Reshaping a nanobody against the tRNA methyltransferase TrmO

The target was TrmO from Bacteroidota, the enzyme that methylates N6-threonylcarbamoyladenosine at position 37 of tRNA. The sequence used, which may be a single domain of the protein, was: MDLNINIIGYVRNTFNKLQYHQTDALMRTVSTIEIKEEYVNGLYKIENYRELNILWYFDRSKGYDLRTTTHSGDYRGVFACCSPHRPSSIGLTRVTLLECDGNILRVTGLDALNGTPVLDIKPSLYLDTPSAFIP

The site spanned helix, loop and strand, and mixed charged side chains with a few hydrophobic ones. The binder was a 120-residue nanobody that began as: QVQLQESGGGLVQPGGSLRLSCAASGSTSSDDSMGWYRQTPGNQRELVATIYPRDVIDYADSLKGRFTISRENAENTVYLQMNSLKPEDTAIYYCKYSLWRGGSLRGTYWGQGTQVTVSS

Backbone model:
Amino acid sequence: MDLNINIIGYVRNTFNKLQYHQTDALMRTVSTIEIKEEYVNGLYKIENYRELNILWYFDRSKGYDLRTTTHSGDYRGVFACCSPHRPSSIGLTRVTLLECDGNILRVTGLDALNGTPVLDIKPSLYLDTPSAFIP
Amino acid sequence: QVQLQESGGGLVQPGGSLRLSCAASGSTSSDDSMGWYRQTPGNQRELVATIYPRDVIDYADSLKGRFTISRENAENTVYLQMNSLKPEDTAIYYCKYSLWRGGSLRGTYWGQGTQVTVSS
Repeated sequence: MDLNINIIGYVRNTFNKLQYHQTDALMRTVSTIEIKEEYVNGLYKIENYRELNILWYFDRSKGYDLRTTTHSGDYRGVFACCSPHRPSSIGLTRVTLLECDGNILRVTGLDALNGTPVLDIKPSLYLDTPSAFIP
Repeated sequence: QVQLQESGGGLVQPGGSLRLSCAASGSTSSDDSMGWYRQTPGNQRELVATIYPRDVIDYADSLKGRFTISRENAENTVYLQMNSLKPEDTAIYYCKYSLWRGGSLRGTYWGQGTQVTVSS
């Protein structure tokens, strides 16, 4: 069975080549996600969530290894790390939402390169119980 | 509720400088953001600069290097330093305050606007 996945938008930022990202630099760099017009209605009430999970496709990867060495030198299975060089090339990044303006999301913490396809966006629902019941 | 008091606008010659300020009072917190937008007649308001929590700053690309936003945390006051002003910078400048609570955007507040005029 073949699976169909839609590209819902694209990343825009100043990252133009793969490099090891330091957490501090990522938290200070603003990226935008441009949502395609046909999906913009899906952003309704997105600003209720300060944190989002972005699923993106690493379109520059041409292969994968099931075991790999992380940039810190640790050798582990690809599913025990977040390398995008994996069978389906799906990246997952938790970002902070700064602003939503029409079809544009402004975020920090996004480690995807400029032009990267975005596949899906979900609220980061690691919430504790007290805030989960806001109607 | 948040109340905004803007100041610092006026008339300046090309190449000159101005410093705008916006003081926020009321129910503020460190999770809120403050910024500056500007508007010319017949046009939409456009971003100038916004300062977000943890001093993350976003500038309009065309203004980066000439304009600097900063915040005085103890006073809930944001400043816009505008250097090398050009006639195209003539606009009404609005302070924007975005109120965040419980991880959600709860309100957006705008100042009354301050006129900046760069006479050629």

All effects on binding described here, like the structures behind them, came from computational prediction and not from laboratory measurement. Residues are numbered sequentially along each chain, without an antibody numbering scheme.

In the starting model, the binder's third binding loop, CDR3, ran alongside target residues Glu47 to Arg50, joined to them by hydrogen bonds between backbones. Its second loop, CDR2, lay against the target's Arg28, Val30 and Leu98 and made a salt bridge to Arg106. The target's Glu99 formed hydrogen bonds with binder Tyr37 and Tyr52, and a salt bridge with binder Lys96. Each round made replacements in the best binder so far, called the parent.

In the first round, threonine in place of Ser104 weakened predicted binding. This CDR3 serine had rested against the target's Asn48 and hydrogen bonded to its backbone. Threonine keeps the hydroxyl but adds a methyl group close to the main chain, which may have crowded the spot. The variant could not be placed reliably on the target, and the parent stayed.

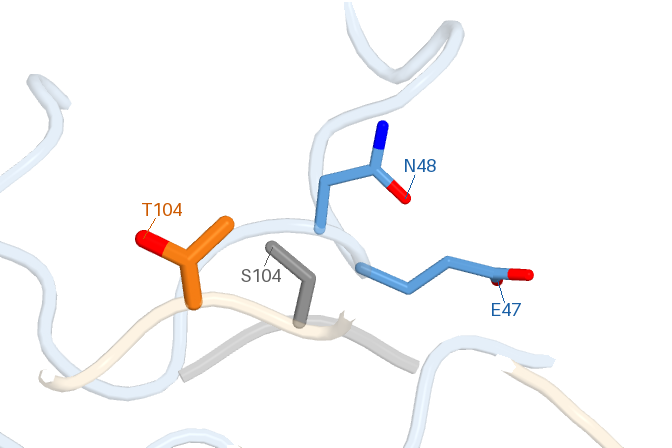
Threonine in place of Ser104 near target Glu47 and Asn48, with the old side chain in gray, the new one in orange and target residues in blue. Each close-up shows one of several predicted models, with close polar atoms joined by dashes; the text follows the consensus of the predictions, so the two can differ.

Round two put valine in place of Gly103 and lysine in place of Leu105, and the variant's predicted affinity sank below the parent's. Binder Gly103 had bonded backbone to backbone with target Arg50, while Leu105 did the same with target Glu47 and also leaned against it. No dependable pose emerged. Either replacement could have disturbed this pairing, and neither was kept.

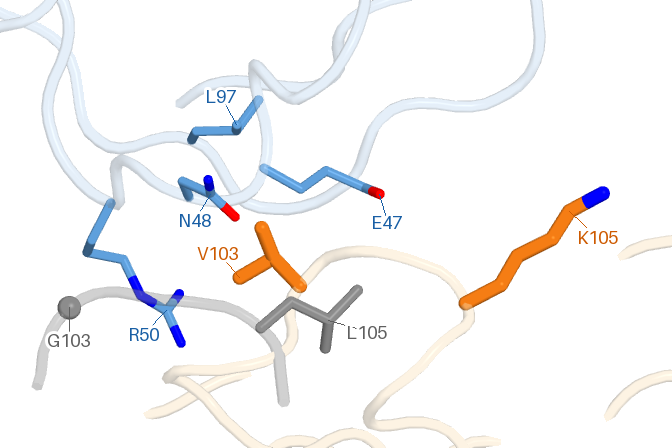
Valine in place of Gly103 and lysine in place of Leu105, overlaid on the parent's pose near target Glu47, Asn48, Arg50 and Leu97.

With glutamine in place of Trp100 and glutamate in place of Gly103, computed affinity in round three stood below that of the parent. Both original residues had engaged target Arg50, the tryptophan by lying against it. A glutamate near an arginine might seem attractive, but the model found no clear binding arrangement. Losing the broad aromatic ring, the flexible glycine or both may have been responsible, and the pair was dropped.

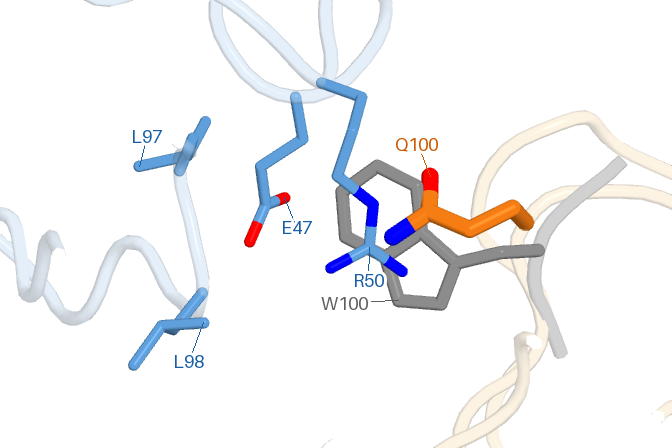
Glutamine in place of Trp100, overlaid on the parent's pose near target Glu47, Arg50, Leu97 and Leu98.

Round four tried threonine in place of Asp58: predicted binding improved over the parent. The CDR2 aspartate had touched target Val30 and formed the salt bridge with target Arg106, whereas threonine only grazed them. Elsewhere, binder Tyr52 gained packing against target Glu99, and binder Trp100 against target Glu47. The nanobody may have settled in a way that outweighed the lost charge pair. This variant became the parent.

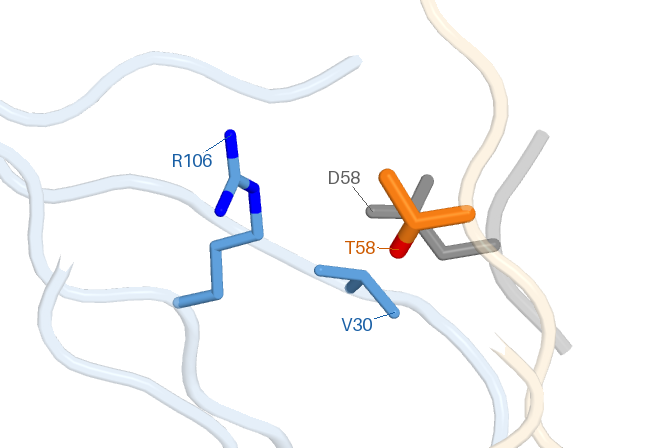
Threonine in place of Asp58, with target Val30 and Arg106.

Given isoleucine in place of Val56 and aspartate in place of Gly102 in round five, the nanobody was predicted to bind more strongly. In the parent, Val56 only brushed the target's Met27, Arg28, Val30, Leu98 and Thr108. Isoleucine, one carbon larger, sat against Arg28 and Thr108. Binder position 102 had no consistent target contact before or after. Better filling at 56 is the visible explanation, but the replacements were not tested separately. Both were carried forward.

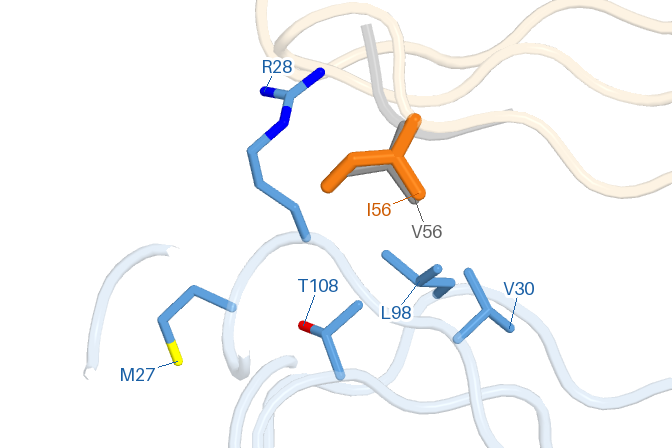
Isoleucine in place of Val56, with target Met27, Arg28, Val30, Leu98 and Thr108.

The round six variant, with histidine in place of Ser104, showed greatly reduced binding in the model and was discarded. Serine had still been tucked against target Asn48 and bonded to its backbone, while the histidine variant had no trustworthy pose. Together with the threonine result, this suggested little room for anything larger than serine.

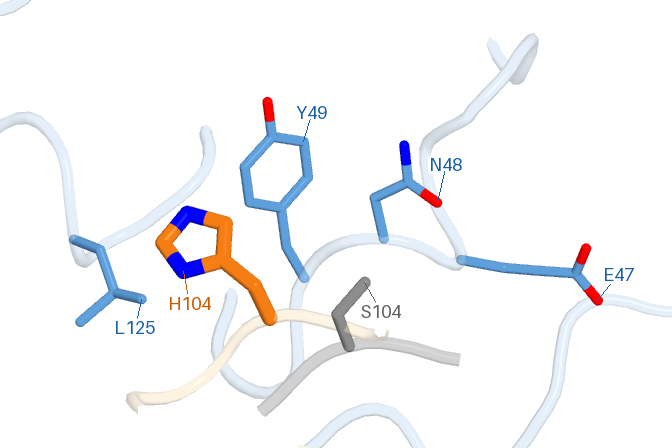
Histidine in place of Ser104, with target Glu47, Asn48, Tyr49 and Leu125.

In round seven, isoleucine in place of Met34 improved predicted binding. Neither residue at this CDR1 position made lasting contact with the target, so the contacts do not explain the gain. The position usually points into a nanobody's core, where it could influence how the loops are supported. Ile34 joined the parent.

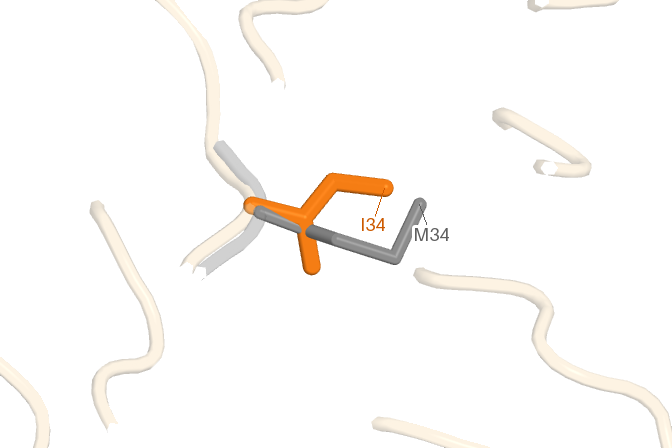
Isoleucine in place of Met34, with no target residue near enough to be drawn.

Round eight put leucine in place of Gly103, and modelled affinity fell far below the parent's. Glycine's backbone had paired with that of target Arg50, but with leucine the complex had no well-defined arrangement. Glycine can adopt backbone angles and close approaches that are difficult for other residues, and the loop may have relied on this. The parent kept its glycine.

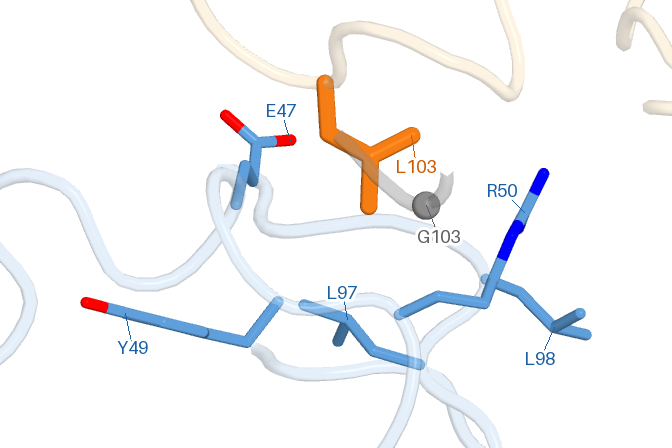
Leucine in place of Gly103, overlaid on the parent's pose near target Glu47, Tyr49, Arg50, Leu97 and Leu98.

With phenylalanine in place of Ile56, predicted affinity in round nine stood far below that of the parent. The ring kept the contacts with target Arg28 and Thr108 and added Val30, while binder Thr58 gained packing against target Arg106. However, the hydrogen bond from the backbone of binder Arg54 to target Arg28 disappeared. The bulkier residue may have pushed CDR2 out of position, at a cost the added contacts did not repay. Isoleucine stayed.

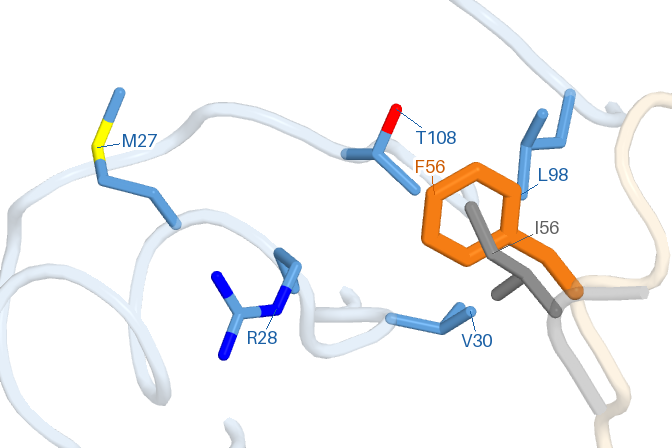
Phenylalanine in place of Ile56, with target Met27, Arg28, Val30, Leu98 and Thr108.

Round ten combined aspartate in place of Thr58 with valine in place of Ser104: computed binding deteriorated sharply. In this parent, Thr58 rested on target Val30 and Ser104 on target Asn48. The variant gave no reliable pose and was set aside. One replacement undid an earlier gain and the other enlarged an apparently sensitive serine, so both may have contributed.

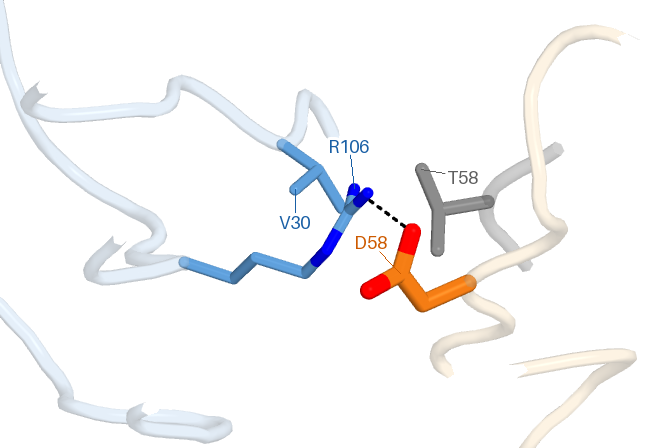
Aspartate in place of Thr58, with target Val30 and Arg106.

After round eleven put proline in place of Leu105, the nanobody was expected to bind much more weakly. Leucine had met target Glu47 through both packing and a hydrogen bond between backbones. Proline lacks an amide hydrogen and restricts the main chain, making it a likely poor fit for such pairing. The model could not settle on a placement, and leucine remained.

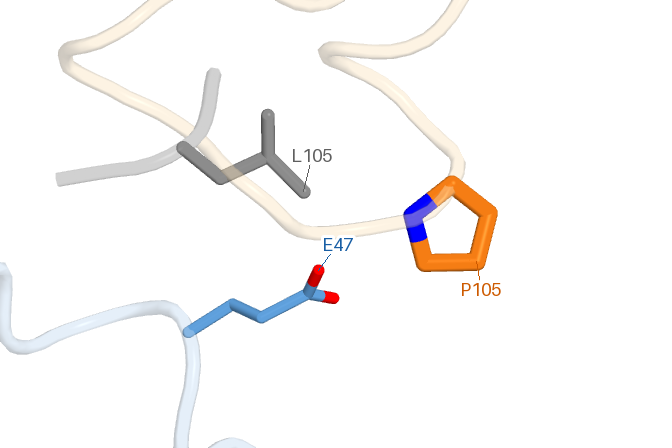
Proline in place of Leu105, overlaid on the parent's pose near target Glu47.

The round twelve variant, carrying valine in place of Gly103, showed much poorer predicted binding and was not kept. There was no credible pose in which to look for glycine's backbone bond to target Arg50. Unlike round two, this round isolated the valine, and it suggested that even a side chain shorter than leucine did not suit the loop.

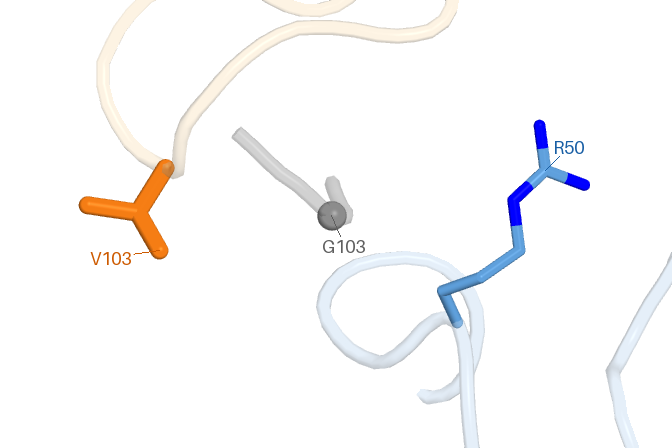
Valine in place of Gly103, overlaid on the parent's pose near target Arg50.

In round thirteen, proline in place of Ile56 greatly weakened modelled binding. Isoleucine had fitted against target Arg28 and Thr108, whereas the proline variant's position on the target was uncertain. Proline has less reach and may also have bent CDR2. The parent was unchanged.

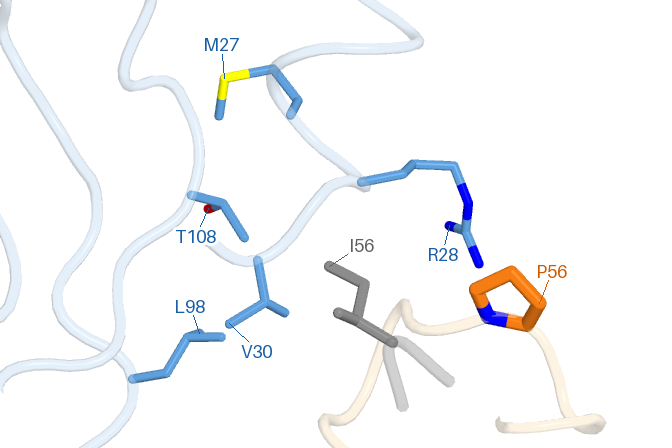
Proline in place of Ile56, overlaid on the parent's pose near target Met27, Arg28, Val30, Leu98 and Thr108.

Round fourteen put tyrosine in place of both Thr50 and Gly103, and predicted affinity dropped far below the parent's. Binder Thr50 had only skimmed target Glu99, while Gly103 held the backbone of target Arg50. A large ring could have crowded either location, but without a dependable pose or separate tests the blame could not be divided. Neither tyrosine was retained.

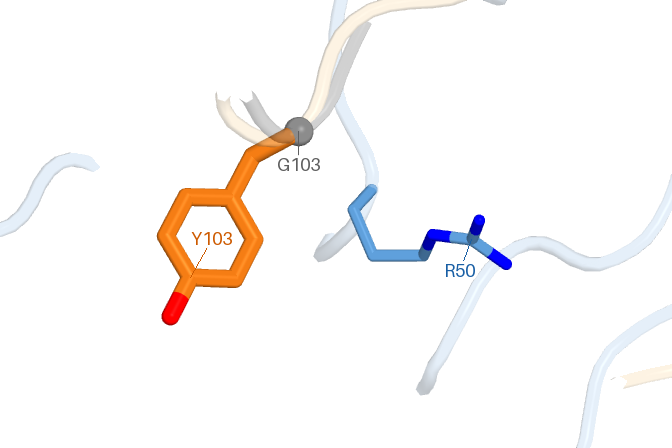
Tyrosine in place of Gly103, with target Arg50.

With aspartate in place of Pro53 and lysine in place of Leu105, computed affinity in round fifteen stood below that of the parent. Lysine preserved leucine's backbone bond and packing with target Glu47 and added a salt bridge to it. Aspartate, like the proline before it, made only glancing contact with target Arg50, but the backbone of binder Asp31 lost its hydrogen bond to that arginine. Removing proline may have loosened the neighboring loops, though neither replacement was isolated. Both were dropped.

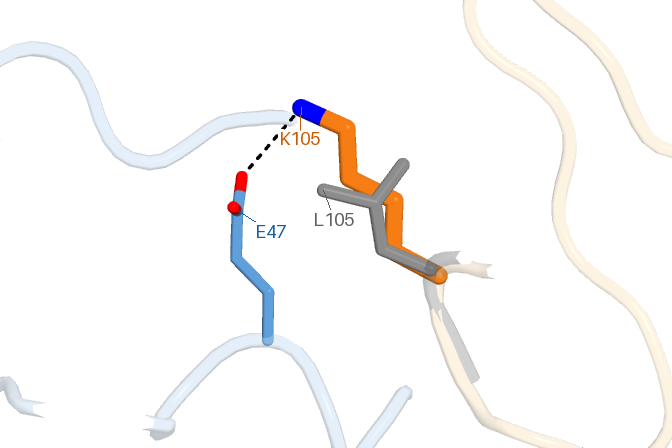
Lysine in place of Leu105, with target Glu47.

Round sixteen tried methionine in place of Ile34 with asparagine in place of Gly103: predicted binding worsened greatly. Binder Ile34 had no regular target contact, but restoring methionine reversed an earlier improvement. Asparagine can often stand in for glycine in turns, yet the variant had no convincing pose to show any backbone pairing with target Arg50. The separate effects were unknown, and the parent stayed.

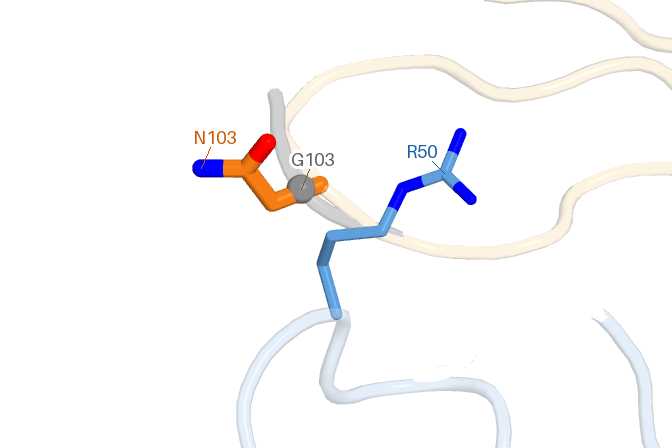
Asparagine in place of Gly103, with target Arg50.

Given lysine in place of Tyr52 in round seventeen, the nanobody was predicted to bind far more weakly. Tyrosine had lain against target Leu98 and Glu99 and hydrogen bonded to the latter. Lysine could in principle pair with that glutamate, but no reliable complex appeared. It probably could not replace the ring's flat surface, and binder Lys96 already supplied a positive partner. Tyrosine was retained.

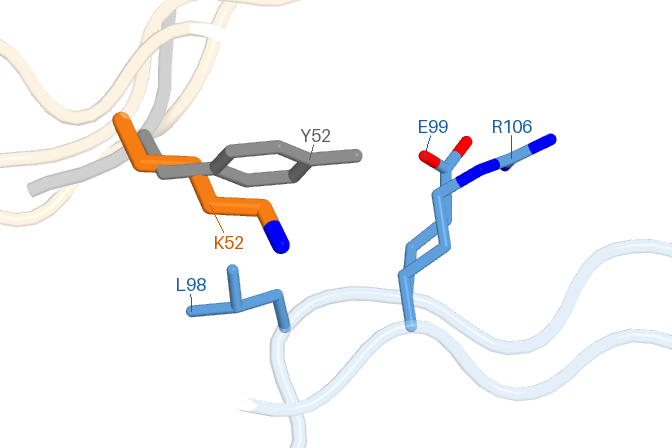
Lysine in place of Tyr52, overlaid on the parent's pose near target Leu98, Glu99 and Arg106.

The best design overall was the one from round seven, with isoleucine in place of Met34 and Val56, threonine in place of Asp58 and aspartate in place of Gly102. Its predicted binding was far better than the starting design's, although confidence in its modelled interface was only moderate. Its sequence was: QVQLQESGGGLVQPGGSLRLSCAASGSTSSDDSIGWYRQTPGNQRELVATIYPRDIITYADSLKGRFTISRENAENTVYLQMNSLKPEDTAIYYCKYSLWRDGSLRGTYWGQGTQVTVSS

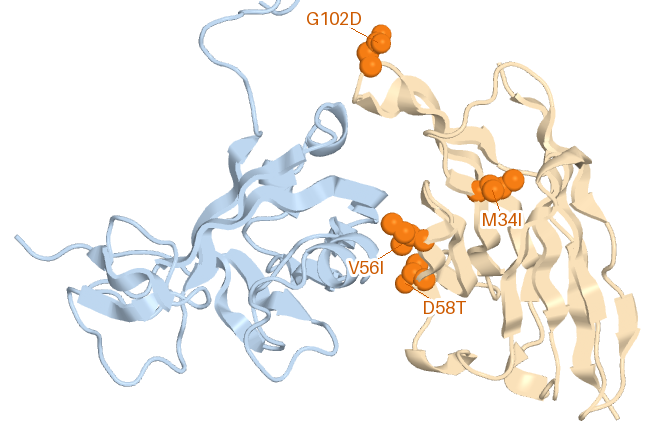
The whole final complex, with the target in pale blue, the binder in pale orange and the side chains that differ from the start as orange spheres.

Against this target, the predictions favored a CDR3 able to pair its backbone with the target's Glu47 and Arg50. That meant glycine at binder position 103, a small serine at 104 beside target Asn48, and leucine at 105, with Trp100 packed alongside. Every variant that replaced Gly103 or Ser104 fared worse. In CDR2, they favored tyrosine at 52 against target Leu98 and Glu99, a medium-sized hydrophobic residue such as isoleucine at 56 against target Arg28 and Thr108, and neutral threonine over aspartate at 58 beside target Val30. Away from the interface, isoleucine was preferred to methionine at 34.

The final model also had binder Tyr37 hydrogen bonded to target Glu99 and Asp101, binder Leu47 against target Arg106, and salt bridges from binder Lys96 and Asp61 to target Glu99 and Arg12 respectively, though no round tested those positions. The predictions argued against added bulk at binder positions 103 and 104, proline at 56 or 105, phenylalanine at 56 and lysine at 52. On the whole, they favored close fit and intact backbone hydrogen bonds over an extra salt bridge.